The target is a 2Fe-2S iron-sulfur cluster binding domain-containing protein from Actinomycetes.

Target sequence: MAIVTVDPSGEEIYLPADQTVLGGLYAAGYAYTIGCRRGGCGVCKVDLLEGGVTYDHPVADDVLSREERQEGVCLTCRAVPDGDITVRFRSGSLRLVQPLLRSLNEKSRLQAAASAPQPKE

Starting nanobody, numbered sequentially along the chain: EVQLVESGGGLVQAGGSLRLSCVASGIDDDIYGMAWYRQPPGNERDWVATINKRGIYYADSVKGRFTVSRDNAKNTLYLQMNSLEPEDTATYYCWDQVDQIWGQGTLVTVSS

Folding the sequences together gives this model.
């Protein structure tokens, strides 16, 4: 499980385990700019500011170049958070299209936070 | 092939300092897209800090106490840890985001 924070708005979005960043955002009621072609389009690229991600299968360099990786760009349709992350959207926009799903996600985030181990003790 | 080797871990008293090193082999360009993680005993791995071409980013729990730096001539990433607390006790790992490679880890124990 992970909390994805969207910079600069500060939105905190709960992702279940093994969920891609993009898939989790859609489940929370957001939509990304049309044009993403399921893992190959590049329009789902974001700046990864804090934390890290993993990819279950290698991502081709013509989809996510070595320079983009060195800049901290992640491909949200394939990336799975490794703990909490902070992302900033580059050229696409993330729009809240289903406020009820966002409200349910917020309840899940608060429930997960209430059950989380404390940093100490 | 990229390989990462951490060193510099050890036993240190609370309030002390320690510098960790991560020597990267198999990298032909400047060190970017790399991070430090730590795994406290019996807990999950936590992100500590990242250096990429846009800057250096830190977890809130270490801001102001830890500093990342690099030496490209030596292919080495450093983590300077100051004002250490017992809660900083963990195995520290170097992570290469570009090639998705972990180092072996180096143990840091902070005693009171």
């Amino acid at each position: 499980m992970a909390i994805v924070t969207v910079d600069p708005s500060g939105e905190e979005i709960y992702l279940p385990a093994d969920q891609t960043v993009l898939g989790g955002l859609y489940a929370a009621g957001y939509a990304y700019t049309i044009g993403c072609r399921r893992g190959g389009c590049g329009v789902c690229k974001v700046d990864l500011l804090e934390g890290g991600v993993t990819y279950d299968h290698p991502v081709a360099d013509d989809v996510l170049s070595r320079e983009e990786r060195q800049e901290g760009v992640c491909l949200t349709c394939r990336a799975v958070p490794d703990g909490d992350i902070t992302v900033r959207f580059r050229s696409g926009s993330l729009r809240l299209v289903q406020p009820l799903l966002r409200s349910l996600n917020e309840k899940s985030r608060l429930q997960a936070a209430a059950s989380a181990p404390q940093p100490k003790e | 092939e990229v390989q990462l080797v951490e060193s510099g871990g050890g036993l240190v008293q609370a309030g002390g300092s320690l510098r960790l090193s991560c020597v990267a082999s198999g990298i032909d360009d400047d060190i970017y897209g790399m991070a430090w993680y730590r795994q406290p005993p019996g807990n999950e791995r936590d992100w500590v800090a990242t250096i990429n071409k846009r800057g250096i980013y830190y977890a809130d729990s270490v801001k102001g106490r830890f500093t990342v730096s690099r030496d490209n001539a030596k292919n080495t990433l450093y983590l300077q840890m100051n004002s250490l607390e017992p809660e900083d006790t963990a195995t520290y790992y170097c992570w290469d985001q570009v090639d998705q490679i972990w180092g072996q880890g180096t143990l840091v124990t902070v005693s009171s």

All structures, and all calls on whether an edit helps or harms binding, are computed rather than measured.

Trial 1 makes K53P/Y58F in CDR2 of the starting design, the first template. Binder K53 rests against target Q70 and E71, with a backbone-to-backbone hydrogen bond to Q70, while binder Y58 grazes target E50. Edited this way, the binder is predicted to bind far less strongly. No reliable pose emerges. Proline lacks a backbone NH and may disrupt the bond to Q70, though neither edit is tested alone.

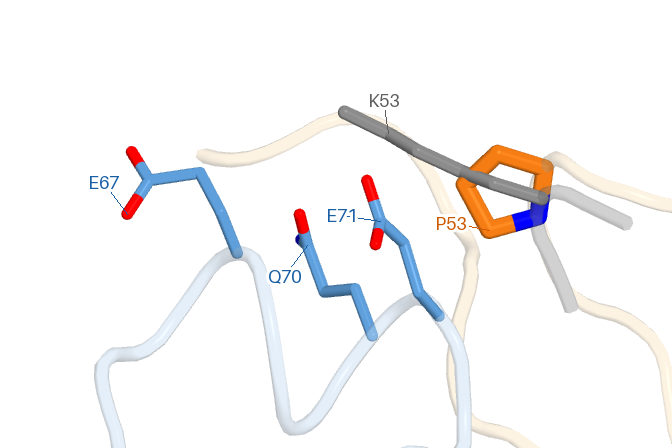
K53P beside target E67, Q70 and E71, with the old side chain gray, the new one orange and target residues blue. These views use one predicted model apiece and draw its polar contacts as dashes; the text follows the consensus of the predictions, so the two can differ.

Trial 2 makes T50Y/Q100V. Binder T50, in CDR2, brushes target G51, and binder Q100, in CDR3, lightly touches target V53, T54 and Y55. The binder bearing both is expected to stick much worse than the template. Its placement is uncertain, so contacts cannot say which edit is responsible.

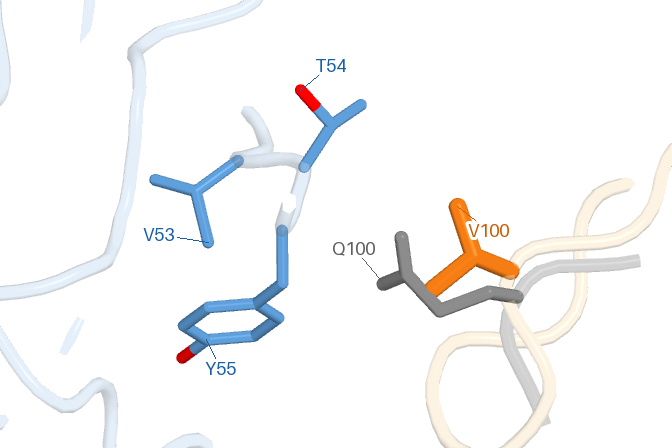
Q100V laid onto the template's pose, near target V53, T54 and Y55.

Trial 3 makes Q100H, changing only the glutamine that skims target V53 to Y55. The variant is predicted to lower affinity. Histidine settles against target Y55, but binder Q97 loses its hydrogen bond to the target V53 backbone. The new packing apparently does not repay that loss.

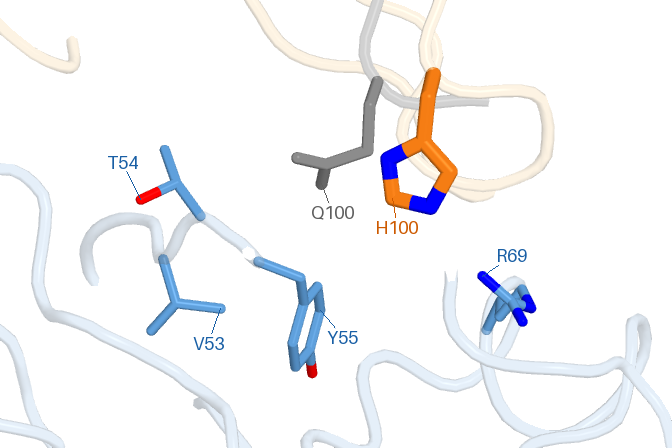
Q100H with target V53, T54, Y55 and R69.

Trial 4 makes G33I/R54W. Binder G33, in CDR1, just reaches target R69 and Q70. Binder R54, in CDR2, lies against target D47 and E71, forming a salt bridge with D47 and a hydrogen bond to the E71 backbone. With these edits, binding is likely to be far poorer. The complex cannot be modelled confidently. Crowding at 33 and loss of charge at 54 are both plausible causes.

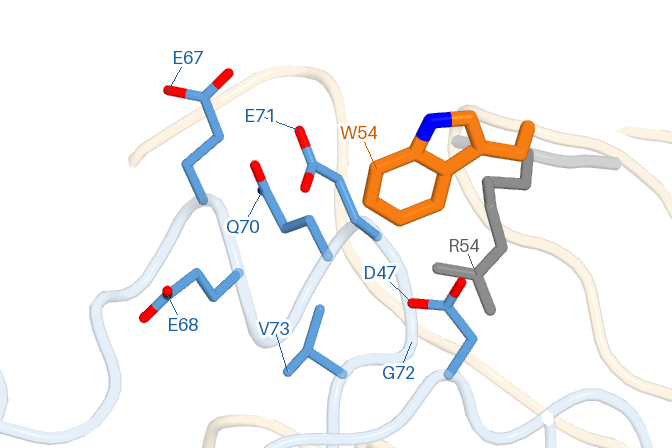
R54W laid onto the template's pose, near target D47, Q70, E71 and G72.

Trial 5 makes N52P in CDR2, where the asparagine sits against target E71 and G72. So edited, the binder is predicted to bind much less strongly. No dependable pose is found. Proline may distort the loop that presents binder K53 and R54 to the target.

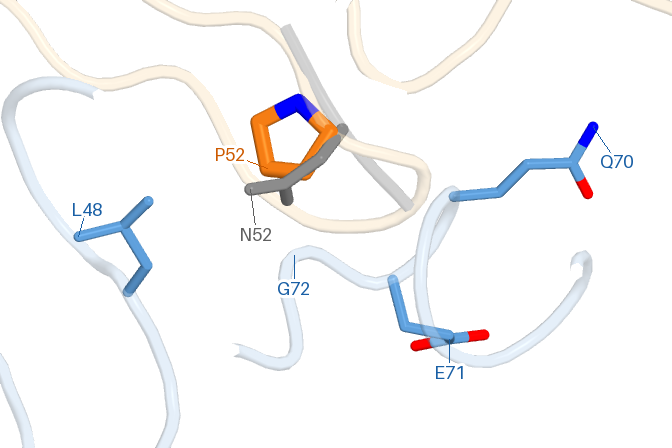
N52P with target L48, Q70, E71 and G72.

Trial 6 makes T50K/N52S, replacing the threonine near target G51 and the asparagine on target E71 and G72. This binder is expected to stick worse than the template. The lysine meets target L49 and hydrogen bonds to the L48 and L49 backbone, while the serine keeps only E71. Binder R54 and Q97 lose their bonds to the target E71 and V53 backbone, which may outweigh what the lysine adds.

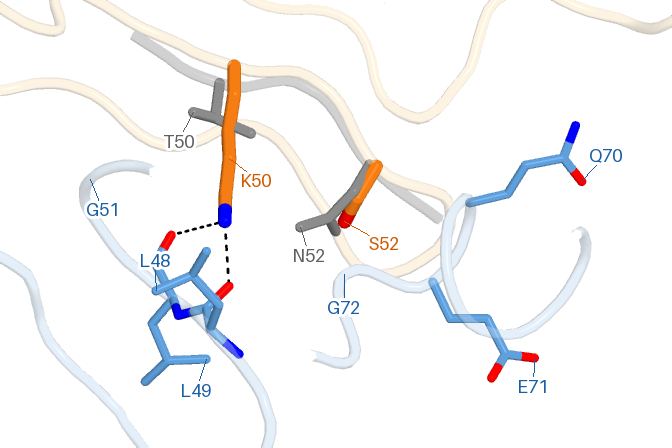
T50K/N52S with target L48, L49, G51, E71 and G72.

Trial 7 makes Q100L, again at the glutamine bordering target V53 to Y55. The variant is predicted to lower affinity sharply. Leucine makes no stable target contact, and the bond from binder Q97 to target V53 disappears, as it does with histidine. Glutamine's flexible, polar side chain probably suits this exposed backbone and helps hold CDR3 in place.

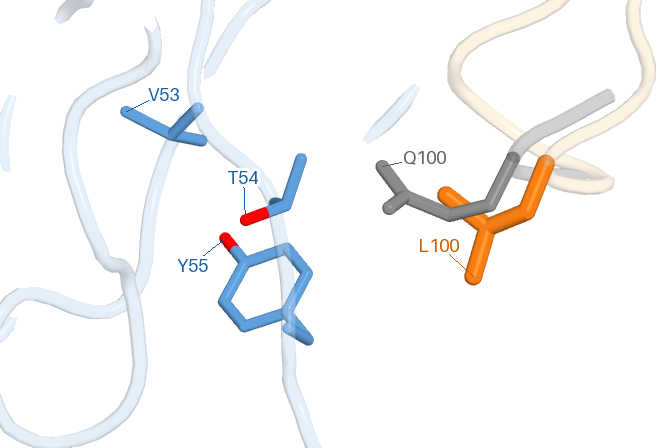
Q100L with target V53, T54 and Y55.

Trial 8 makes G33Q/R54D, replacing the glycine by target R69 and Q70 and the arginine paired with target D47. If both edits are made, binding is likely to be much poorer. There is no trustworthy pose. Aspartate could be repelled by target D47 and E71, but a side chain at 33, a feature shared with trial 4, could equally be the cause.

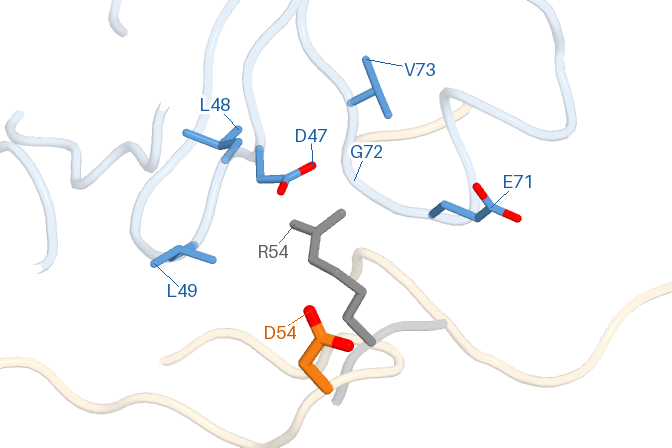
R54D with target D47, L48, L49, E71 and G72.

Trial 9 makes Q97W/D99Y in CDR3. Binder Q97 hydrogen bonds to the target V53 backbone, and binder D99 forms a salt bridge with target R66. With this pair, the binder is predicted to bind far less strongly. The tryptophan leans on target L48, the tyrosine hydrogen bonds to R66, and binder D29 loses its bond to target Q70. Aromatic rings seem a poor exchange for the original backbone bond and charge pair.

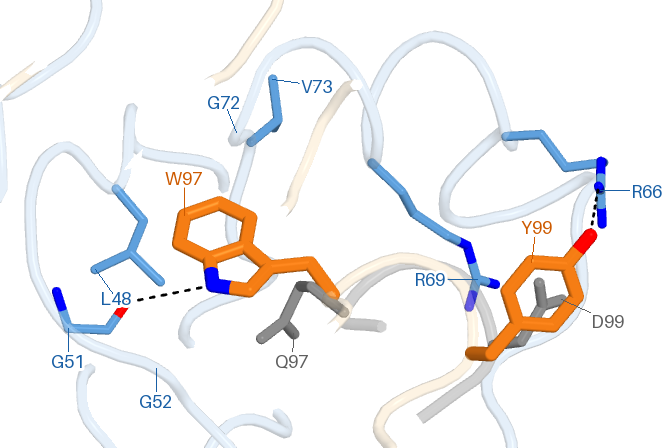
Q97W/D99Y with target L48, G51, G52, R66 and R69.

Trial 10 makes R54H alone, at the arginine that engages target D47 and E71. The binder bearing it is expected to stick worse than the template. Histidine retains the packing and backbone bond at target E71 but loses D47. Being shorter and mostly neutral, it probably gives up the salt bridge with nothing in return.

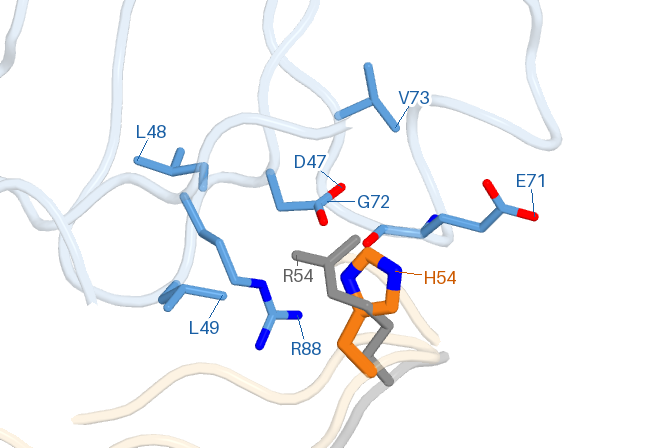
R54H with target D47, L48, L49, E71 and G72.

Trial 11 makes N52Y, at the asparagine lying on target E71 and G72. The variant is predicted to enhance affinity and becomes the template. Tyrosine covers the same residues, binder R54 now touches target G72, and binder D30 gains a backbone hydrogen bond with target Q70. The R54 salt bridge to target D47 is lost, as are the bonds from binder D29 to target Q70 and binder Q97 to target V53. A broad ring may fit against the glycine well enough to offset these losses.

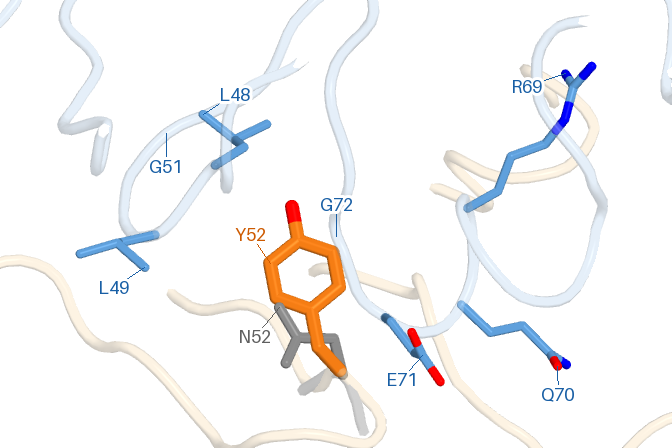
N52Y with target L48, L49, Q70, E71 and G72.

Trial 12 makes Y52W/R54N. In the new template, binder Y52 covers target E71 and G72, while binder R54 touches G72 and hydrogen bonds to the target L48 and E71 backbone. With both edits, binding is likely to be better, and this becomes the template. Tryptophan extends the packing to target L48 and hydrogen bonds to the L48 and L49 backbone, whereas the asparagine only grazes E71. Binder D29 and Q97 regain their bonds. Near target E50, a salt bridge from binder K63 goes, but so does a like-charge approach by binder D60. The indole, offering both a wide face and an NH donor, is a plausible contributor, although the edits are not separated.

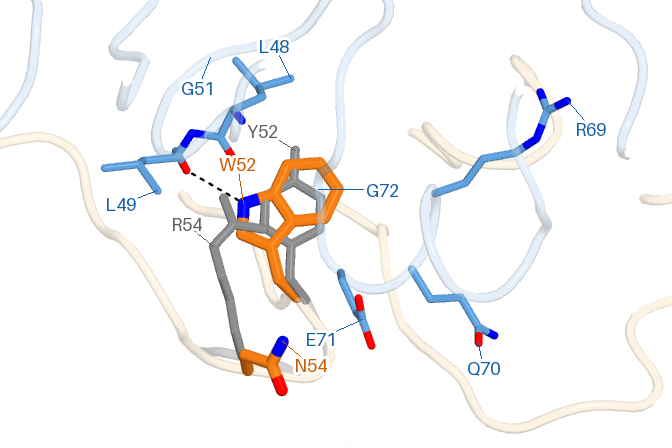
Y52W/R54N with target L48, L49, Q70, E71 and G72.

Trial 13 makes W52P/K53R. Binder W52 spans target L48, L49, E71 and G72. Binder K53 forms a salt bridge with target E67, touches E71 and shares a backbone bond with Q70. Edited thus, the binder is predicted to bind far less strongly, and no credible pose results. Arginine conserves the charge, so suspicion falls on proline, which behaves similarly alone in trial 5.

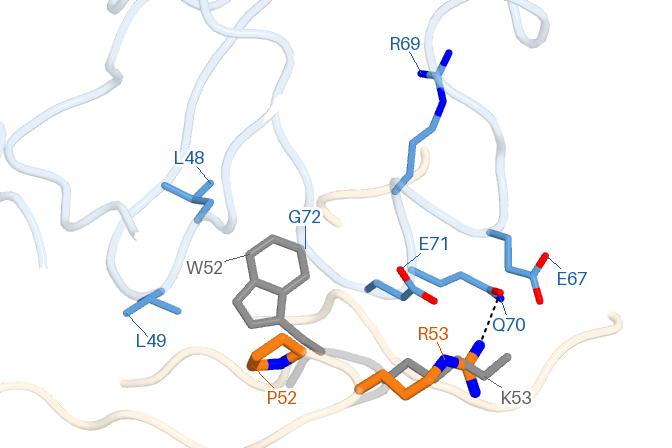
W52P/K53R with target L48, L49, E67, Q70 and E71.

Trial 14 makes Y32N/T50L. Binder Y32, in CDR1, rests on target Q70, and binder T50 sits at the fringe of target G51. This binder is expected to stick much worse than the template. The asparagine finds no lasting contact, the leucine only brushes target G51 and G52, and the pose moves. Binder framework residue Y37 trades the target G52 backbone for T54 and D82, and binder W47 meets D82. Binder D29 and D30 lose their links to target R66 and Q70 respectively, suggesting that CDR1 has lost its hold on the target helix.

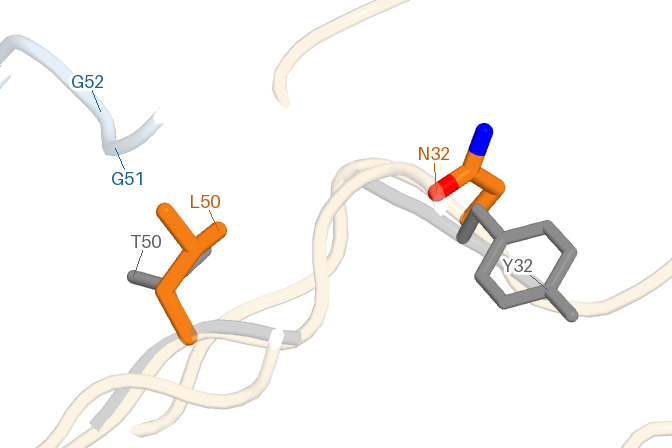
Y32N/T50L, with the old binder laid onto the new pose, near target G51 and G52.

Trial 15 makes W52T, replacing only the tryptophan that bridges target L48 and L49 to E71 and G72. The variant is predicted to lower affinity greatly. Threonine keeps E71 and G72 but loses L48 and L49. Binder K53 and N54 gain bonds to target Q70 and E71, while binder Q97 and Q100 lose theirs to target V53. A short side chain seemingly cannot tie the two patches together.

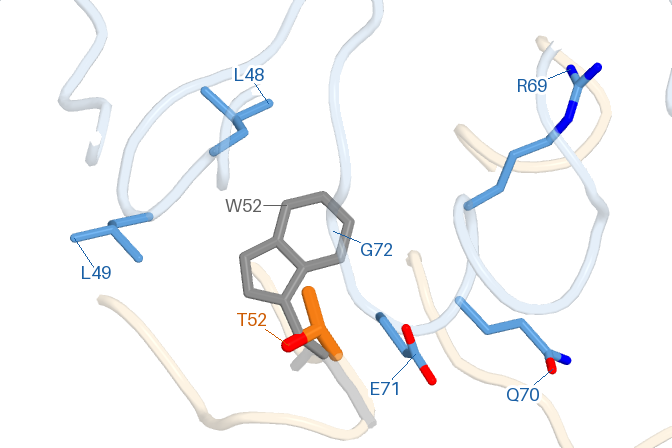
W52T with target L48, L49, Q70, E71 and G72.

Trial 16 makes W52I, at the same tryptophan between target L48 and G72. If this edit is made, binding is likely to be far poorer. The pose is too uncertain to interpret. Isoleucine has neither a flat ring nor a side-chain donor, so hydrophobicity alone appears insufficient.

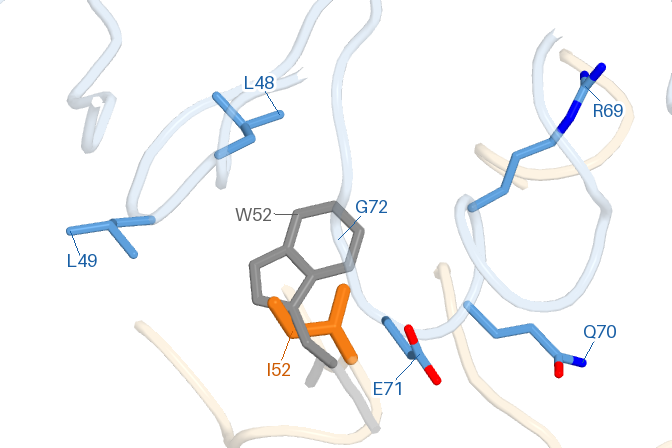
W52I with target L48, L49, Q70, E71 and G72.

The best design overall is that of trial 12, which differs from the start by N52W/R54N. It has a confidently modelled interface and is predicted to bind better than the starting nanobody.

Final sequence: EVQLVESGGGLVQAGGSLRLSCVASGIDDDIYGMAWYRQPPGNERDWVATIWKNGIYYADSVKGRFTVSRDNAKNTLYLQMNSLEPEDTATYYCWDQVDQIWGQGTLVTVSS

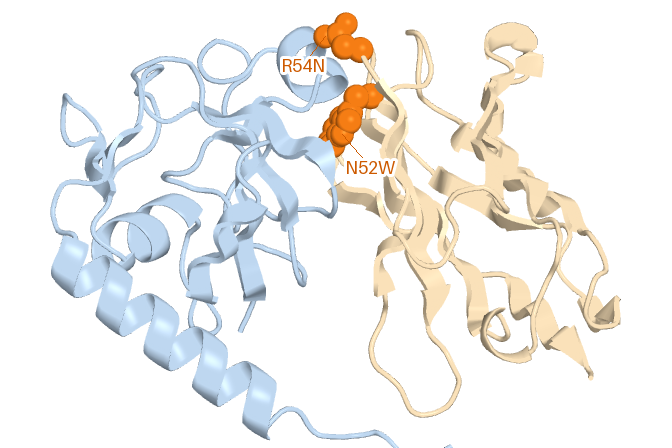
The final complex, with the target pale blue, the binder pale orange and the side chains that differ from the start as orange spheres.

Against this target, the predictions favor a large aromatic at binder position 52. Tryptophan features in the best design, where it packs on target L48, E71 and G72 and bonds to the L48 and L49 backbone. Proline, threonine and isoleucine there all fare much worse. Beside it, asparagine can serve at 54, so the salt bridge to target D47 appears dispensable once the ring is present.

Along the target helix from R66 to E71, the favored design offers matching charges: binder D29 and D99 for R66, and binder K53 for E67. Binder Y32 and V98 supply packing around target Q70. At the target loop from G51 to Y55, it uses polar side chains to bond with exposed backbone, namely binder Y37, Q97 and Q100, while binder W47 and W95 pack alongside. Binder Y57 covers target L49 and E50, and binder R45 pairs with target D82.

The predictions argue against proline at binder 52 or 53, leucine or histidine at 100, and aromatics at 97 and 99 together. They also favor leaving binder G33 and T50 small, though the evidence for those positions and for 53 comes only from paired edits.